A nanobody against a Sphingomonas PIN domain nuclease

The site on this target posed a problem of mixed chemistry: its helices and loops set greasy side chains beside charged groups and exposed backbone. A binder had to cover nonpolar surface without leaving polar atoms buried and unpaired. The target was a PIN domain nuclease from a Sphingomonas toxin-antitoxin system, and the binder was a nanobody (VHH).

Target sequence: MKLLIDTHVAIWWALGNEKLSLQGRALIGDPGNDISVSIATLWEIAVKNALQRSEPIGVSVDTAARLMDEAGFDVLAIERRHLLAIERLPLHHRDPFDRMLVAQAAVDGYRLVTHDRALAAYGDHVLLV

Starting nanobody: QVQLVESGGGLVQPGGRLRLSCAASGFTFSLYLMQWYRQSPGTERELVAAIAVKRDLTDYGDSVKGRFTISRDNAKTTVYLEMNSLKPEDTATYYCSALDGEDSYWGRGTQVTVSS

Folding the sequences together gives this model.
């Protein structure tokens, strides 16, 4: 399967953190699955660090990118087709980073792997872990 | 209860060496990204070094590459920062940080002063 993973899932896998469910670990660890992370994940980290300068998230964009590279994840760019799709997404969820992930997954034929139960409203291509 | 306690700071001459320690407790040490940040008065906190404990993956800020080394002792749940070839611009409060991808924790910091 082609899997797109969200920010929390990507970091939990990279750190080996058991907050990632057994199902999530099985999906990402299966060599038959192609694992990707969106550039929107790195963008989210950058934005949140810039907004919370006195108490940053604790991971830099460069550190996060290196963790994902070490994990062997492909990084998906944002393209015009994704932007067009996000305009048409139902307003089940308001977080622009999560909406981008949903749009990229739908347009490019990925299953979105997420811990966020609110995203399940977008359909069967969302895998809750 | 999560605690991060830094030690090893002090006054040192340019070109000198220091070793900082961060004793960690209250969480599963191996599941965290451990980091050193620093901050001078009037500036933002700057990443100095990071180690993803389980993967033994390290990263460094550009201004300290080749001079500083991060390491850990899993049995003591302690992270170290070896600082060599210290410069006046390394003067700062150094903070230990722990991150699991969702929660972050910070120590109170230890002062490093480099002056001639």
């Amino acid at each position: 399967m082609k899997l797109l993973i969200d920010t929390h899932v990507a970091i939990w896998w990279a750190l080996g953190n058991e907050k990632l469910s057994l199902q999530g670990r099985a999906l990402i660890g299966d060599p038959g699955n192609d694992i990707s992370v969106s550039i929107a994940t790195l963008w989210e980290i950058a934005v949140k660090n810039a907004l919370q300068r006195s108490e940053p998230i604790g991971v830099s964009v460069d550190t996060a990118a290196r963790l994902m590279d070490e994990a062997g994840f492909d990084v998906l760019a944002i393209e015009r087709r994704h932007l067009l799709a996000i305009e048409r997404l139902p307003l089940h969820h308001r977080d622009p980073f999560d909406r981008m992930l949903v749009a990229q997954a739908a347009v490019d034929g990925y299953r979105l792997v997420t811990h966020d139960r609110a995203l399940a409203a977008y359909g069967d291509h969302v895998l809750l872990v | 209860q999560v605690q991060l306690v830094e030690s090893g700071g002090g006054l040192v001459q340019p070109g000198g060496r220091l070793r900082l320690s961060c004793a960690a407790s209250g969480f599963t040490f191996s599941l965290y990204l451990m980091q050193w940040y620093r901050q001078s008065p009037g500036t933002e906190r700057e990443l100095v070094a990071a180690i993803a404990v389980k993967r033994d993956l390290t990263d460094y800020g550009d201004s300290v590459k080749g001079r500083f080394t991060i390491s850990r002792d899993n049995a003591k749940t302690t992270v170290y920062l070896e600082m060599n070839s210290l410069k006046p611009e390394d003067t700062a409060t150094y903070y230990c940080s722990a991150l699991d991808g969702e929660d972050s924790y910070w120590g109170r910091g230890t002062q490093v002063t480099v002056s001639s």

All structures and outcomes here were computed, and none was confirmed by experiment. Residues are numbered sequentially along each chain rather than by an antibody scheme; CDR1, CDR2 and CDR3 are the nanobody's binding loops. Each variant was built on, and compared with, the current lead, initially the starting nanobody, which could not be placed reliably on the target.

1. Swapping arginine 55 to valine in CDR2 raised computed binding. The model now settled into a defined pose, with Val55 against the target's Ala14 and Glu70. A compact nonpolar group may have fitted there more easily than a long, charged one, though there were no dependable arginine contacts to compare. This variant became the current lead.

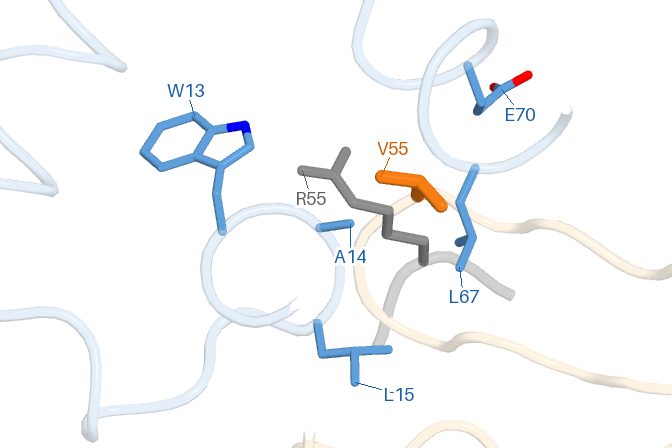
Arginine 55 to valine near target Ala14, Leu67 and Glu70, with the old side chain gray, the new one orange and target residues blue. In every panel, a dashed line is a polar contact in that particular model; the description keeps to bonds found in a majority of the models.

2. With aspartate 100 to leucine in CDR3, computed binding went down sharply. Asp100 had formed a salt bridge with target Lys19 and backbone hydrogen bonds with target Trp12 and Asn17. Leucine offered no charge to pair with the lysine, a plausible reason why the complex no longer had a reliable pose. The swap was dropped.

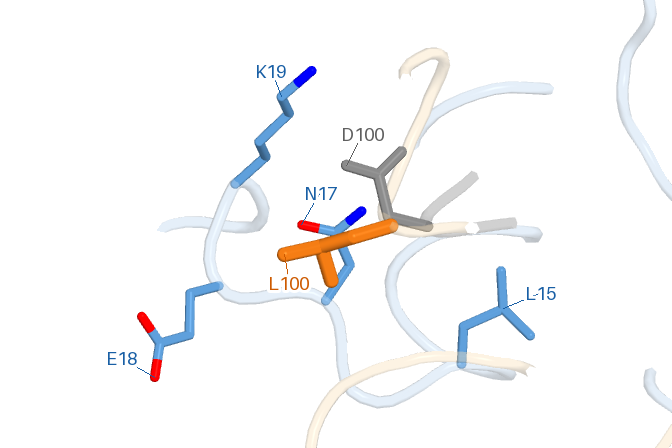
Aspartate 100 to leucine, with target Leu15, Asn17 and Lys19.

3. Leucine 33 to valine in CDR1 had a strongly negative predicted effect. Leu33 had rested on the target's Leu15, Val59 and Thr63, and with valine the placement became uncertain. Valine is also nonpolar but is shorter and branches nearer the backbone, so it probably could not fill the same space. Leucine stayed.

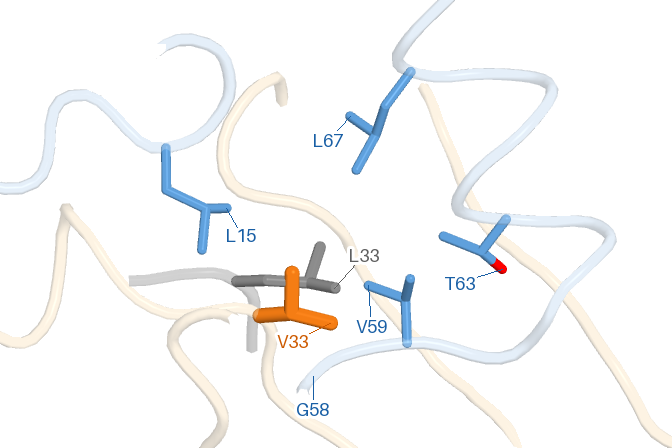
Leucine 33 to valine, with target Leu15, Val59 and Thr63.

4. Changing leucine 99 to tyrosine in CDR3 sent computed binding far up. Tyrosine kept leucine's contacts with target Gly58 and Val59 and also reached Ile11, while the binder's Val55 picked up target Ala71. The broad ring seemed to cover this nonpolar patch more fully. Tyr99 joined Val55 in the current lead.

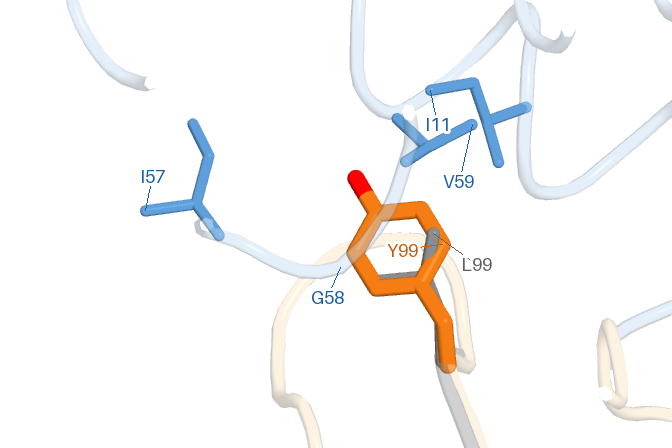
Leucine 99 to tyrosine, with target Ile11, Gly58 and Val59.

5. This variant combined lysine 54 to glycine in CDR2 with tyrosine 99 to tryptophan, and computed binding went down. Lys54 had hydrogen-bonded to the backbone of target Trp13 and lain along Ala14 and Leu15; glycine lost the bond and only grazed that pair. Trp99 met the same target residues as tyrosine. The missing lysine was the likelier cause, but the swaps were not separated, and neither was kept.

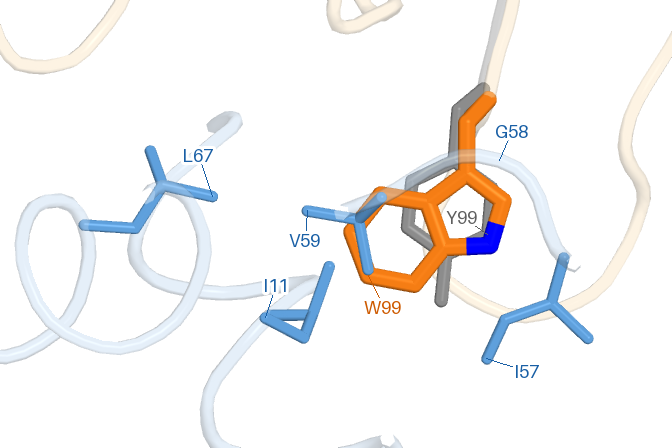
Tyrosine 99 to tryptophan, with target Ile11, Gly58 and Val59.

6. The predicted effect of valine 55 to leucine was negative. Valine had sat snugly against target Ala14, Glu70 and Ala71, whereas leucine only brushed Ala14, Leu67 and Glu70. The binder's neighboring Lys54 also lost its contact with target Ala14. Leucine's shape apparently seated the loop less well, and valine was retained.

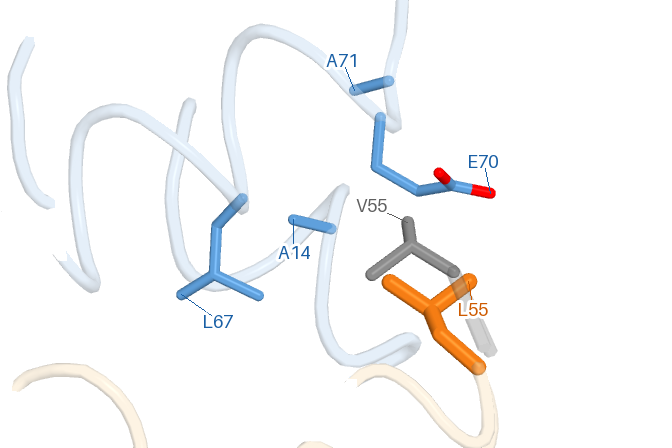
Valine 55 to leucine, with target Ala14, Leu67, Glu70 and Ala71.

7. Serine 30 to phenylalanine in CDR1, together with aspartate 100 to tyrosine, lowered computed binding greatly. Ser30 had only skimmed target Leu15, and Phe30 found no lasting partner. Tyr100 hydrogen-bonded to target Asn17 but gave up the Lys19 salt bridge, and the binder's Lys54 lost its bond to target Trp13. The result fitted a need for negative charge at position 100, although the phenylalanine may have contributed. Both were discarded.

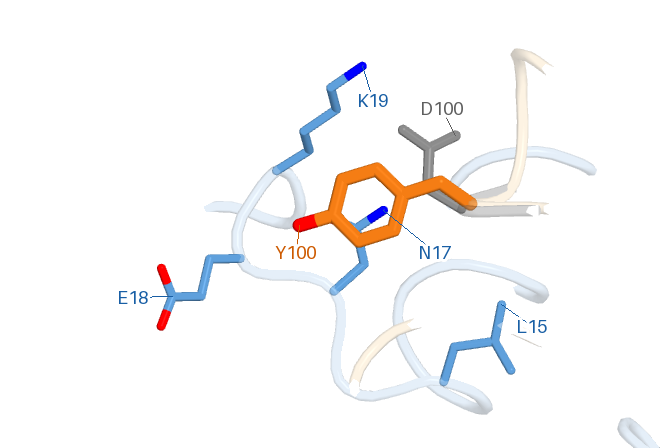
Aspartate 100 to tyrosine, with target Leu15, Asn17 and Lys19.

8. Computed binding fell with serine 104 to histidine in CDR3. The serine had hydrogen-bonded to the backbone of target Ile57 and Gly58; histidine bonded only to Gly58 and leaned against it. New contacts elsewhere, including binder Trp106 with target Glu55, did not make up the difference. A small hydroxyl probably suited this stretch of backbone better than a ring, and the lead was unchanged.

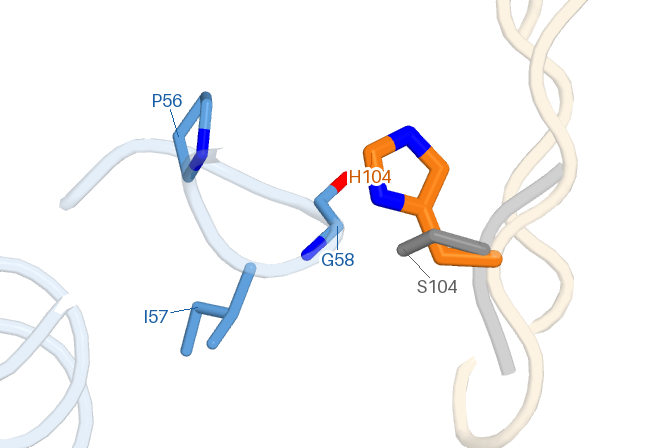
Serine 104 to histidine, with target Pro56, Ile57 and Gly58.

9. Shortening glutamate 102 to aspartate in CDR3 left computed binding about level. Both acids touched target Trp12 and paired with Lys19. Aspartate no longer reached target His8, which instead gained a backbone hydrogen bond with binder Gly101, while backbone bonds at binder positions 31 and 100 were lost. Either length seemed adequate with the charge preserved, and Glu102 remained.

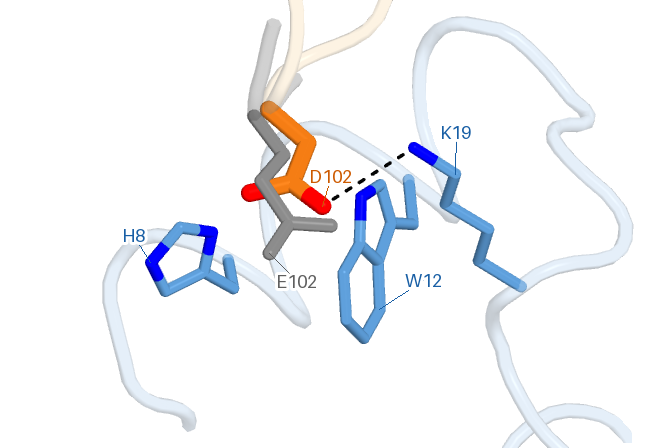
Glutamate 102 to aspartate, with target His8, Trp12 and Lys19.

10. Aspartate 100 to glutamate was paired with aspartate 103 to glycine, both in CDR3, and the predicted effect was negative. Glu100 kept the salt bridge to target Lys19, but its backbone bond went to Asn17 instead of Trp12. Gly103 surrendered Asp103's own salt bridge to Lys19 and merely brushed target Ile57. Either the altered fit or the lost charge could have been responsible, and both aspartates stayed.

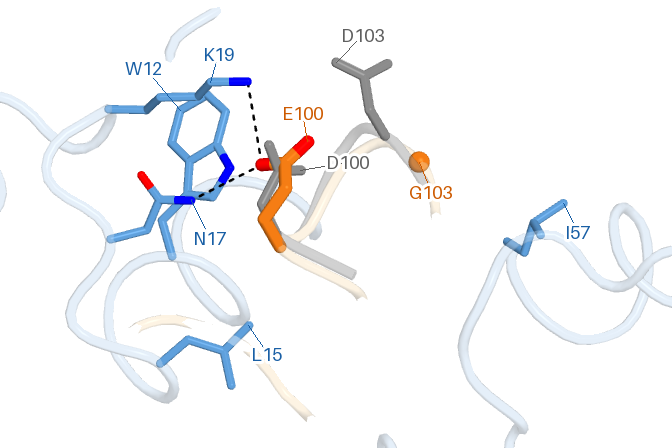
Aspartate 100 to glutamate and aspartate 103 to glycine, with target Trp12, Asn17, Lys19 and Ile57.

11. After aspartate 100 to methionine, computed binding dropped steeply. The aspartate had engaged target Trp12 and Lys19, but with methionine no trustworthy pose emerged. A flexible neutral chain thus fared no better than leucine had, strengthening the inference that the charge mattered. The swap was set aside.

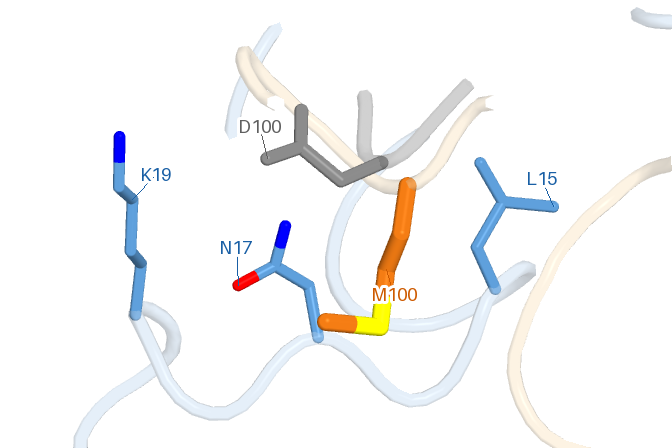
Aspartate 100 to methionine, with target Leu15, Asn17 and Lys19.

12. Leucine 31 to glycine in CDR1, combined with tyrosine 99 to tryptophan, moved computed binding up. Gly31 gave up leucine's contact with target Gly16 but kept the backbone bond to Asn17, which needs no side chain. Trp99 still covered target Ile11, Gly58 and Val59 and added a hydrogen bond to the Ile57 backbone. That bond may have helped, but it was absent in variant 5, and tryptophan was never tested alone. Both swaps entered the current lead.

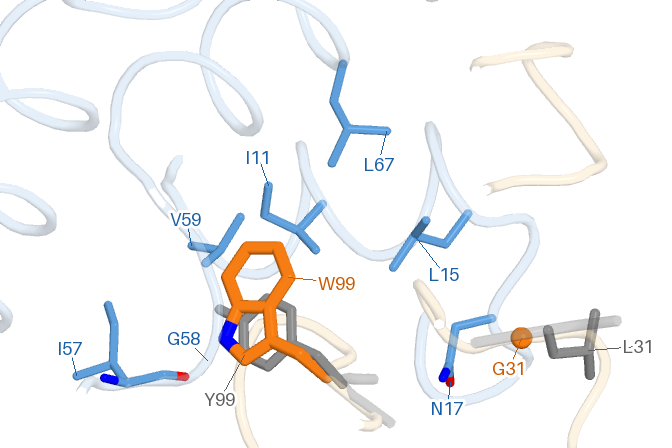
Tyrosine 99 to tryptophan and leucine 31 to glycine, with target Ile11, Asn17, Ile57, Gly58 and Val59.

13. Glutamine 35 to asparagine in CDR1 and aspartate 59 to serine in CDR2 together reduced computed binding. Asn35 preserved the hydrogen bond to the target's Gly58 backbone. Ser59 still bonded to target Thr63 and removed a like-charge approach to Asp62, but it forfeited the salt bridge to Arg66. Binder Lys54 and Val55 also lost some packing. The salt bridge may have been worth more than the repulsion cost, and the pair was not adopted.

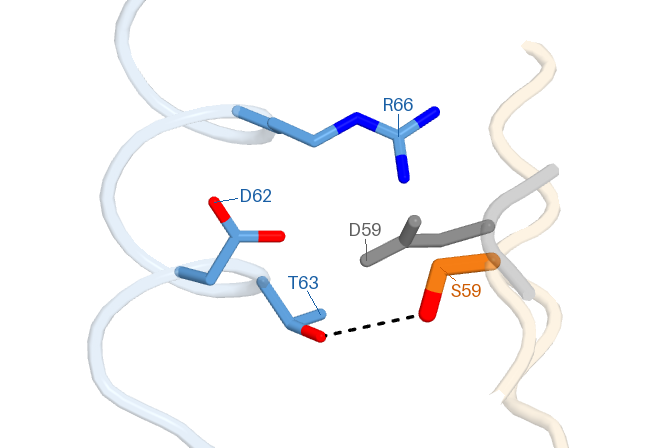
Aspartate 59 to serine, with target Asp62, Thr63 and Arg66.

14. For serine 30 to glutamine with alanine 50 to arginine in CDR2, the predicted effect was large and negative. Gln30, like serine, hardly met target Leu15. Arg50 turned alanine's faint contact with target Thr63 into close packing and a hydrogen bond, but binder Leu33 came away from target Leu15 and Val59. The bulky arginine may have disturbed that nonpolar contact. Neither swap was carried forward.

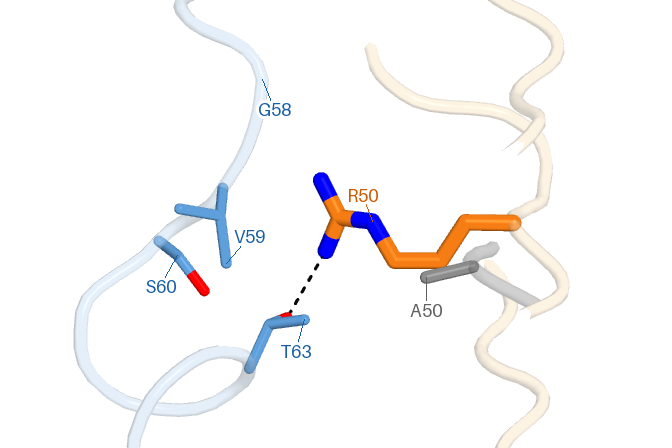
Alanine 50 to arginine, with target Val59, Ser60 and Thr63.

15. Computed binding went up with valine 53 to asparagine in CDR2 plus glycine 101 to isoleucine in CDR3. Neither residue at position 53 made a consistent target contact. Ile101 traded glycine's backbone bond to target His8 for packing against Thr7, His8, Ile11 and Trp12, and binder Tyr32 gained a hydrogen bond to target Lys19. Filling that space was the likelier explanation, though an indirect effect of Asn53 could not be excluded. This became the current lead.

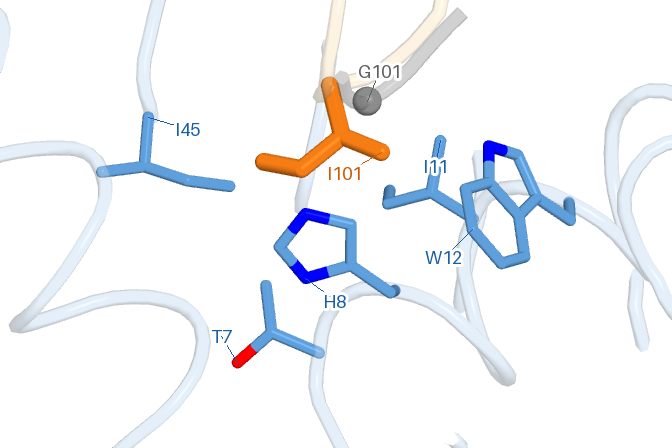
Glycine 101 to isoleucine, with target Thr7, His8, Ile11 and Trp12.

16. Two CDR2 swaps, aspartate 56 to serine and leucine 57 to lysine, brought computed binding down. Position 56 lost only a marginal contact with target Glu70. Lys57 still lay against target Arg66 and Glu70 but lacked leucine's contact with Leu67, and it formed no salt bridge with the glutamate. The lost nonpolar contact was a plausible cause, and the lead stood.

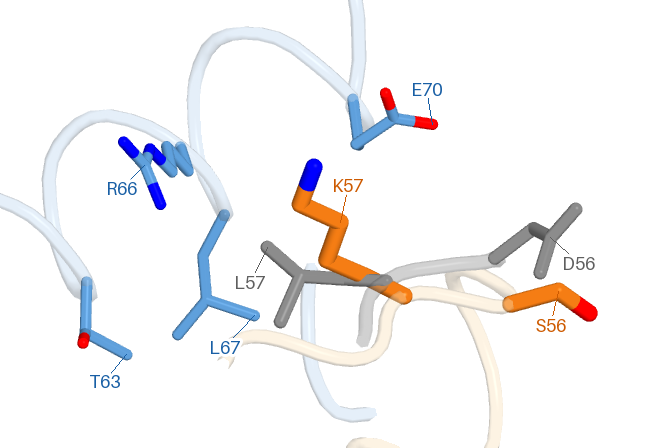
Leucine 57 to lysine and aspartate 56 to serine, with target Arg66, Leu67 and Glu70.

17. Valine 55 to phenylalanine had an essentially neutral predicted effect. The ring kept valine's contacts with target Ala14, Glu70 and Ala71, though the backbone-to-backbone bond with Ala14 disappeared. Since phenylalanine was tolerated where leucine, in an earlier lead, was not, the fit appeared to depend on more than size. Valine stayed.

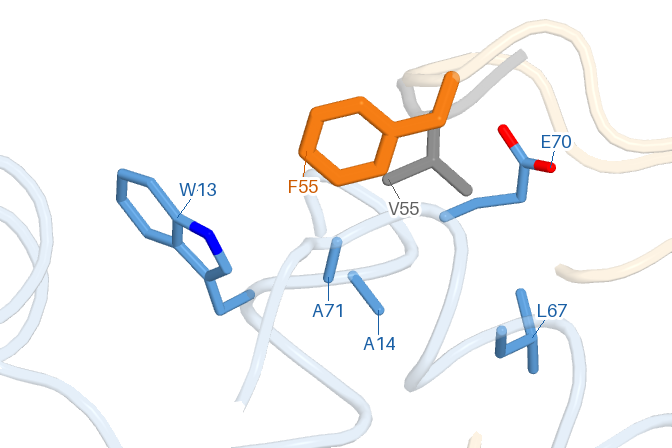
Valine 55 to phenylalanine, with target Ala14, Glu70 and Ala71.

The best design overall was variant 15, with a confidently modelled interface and computed binding far above the start. It differed from the starting nanobody at Gly31, Asn53, Val55, Trp99 and Ile101.

Final nanobody: QVQLVESGGGLVQPGGRLRLSCAASGFTFSGYLMQWYRQSPGTERELVAAIANKVDLTDYGDSVKGRFTISRDNAKTTVYLEMNSLKPEDTATYYCSAWDIEDSYWGRGTQVTVSS

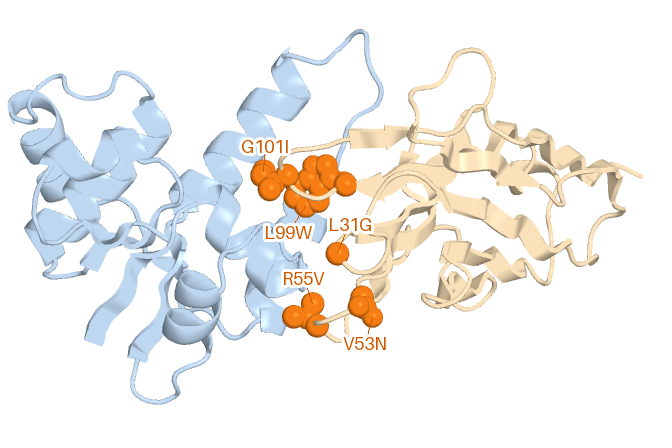
The whole final complex, with the target pale blue, the binder pale orange and side chains that differ from the start as orange spheres.

Against this target, the predictions favored well-fitted nonpolar side chains beside firmly paired charges. They favored an aromatic ring at binder position 99 over target Ile11, Gly58 and Val59, leucine at 33 against target Leu15, and valine or phenylalanine at 55 by target Ala14 and Ala71. Among polar contacts, they favored acids around target Lys19, above all binder Asp100, with either acid acceptable at 102, and a small serine at 104 by the target's Ile57 and Gly58 backbone. Paired swaps gave weaker support for binder Ile101 against target Ile11 and Trp12, Lys54 at the target's Trp13 backbone, Leu57 on target Leu67, and Asp59 opposite target Arg66. The changes to avoid, on these predictions, were a neutral residue at binder position 100, a shorter one at 33, arginine or leucine at 55, histidine at 104 and, less certainly, a bulky arginine at 50.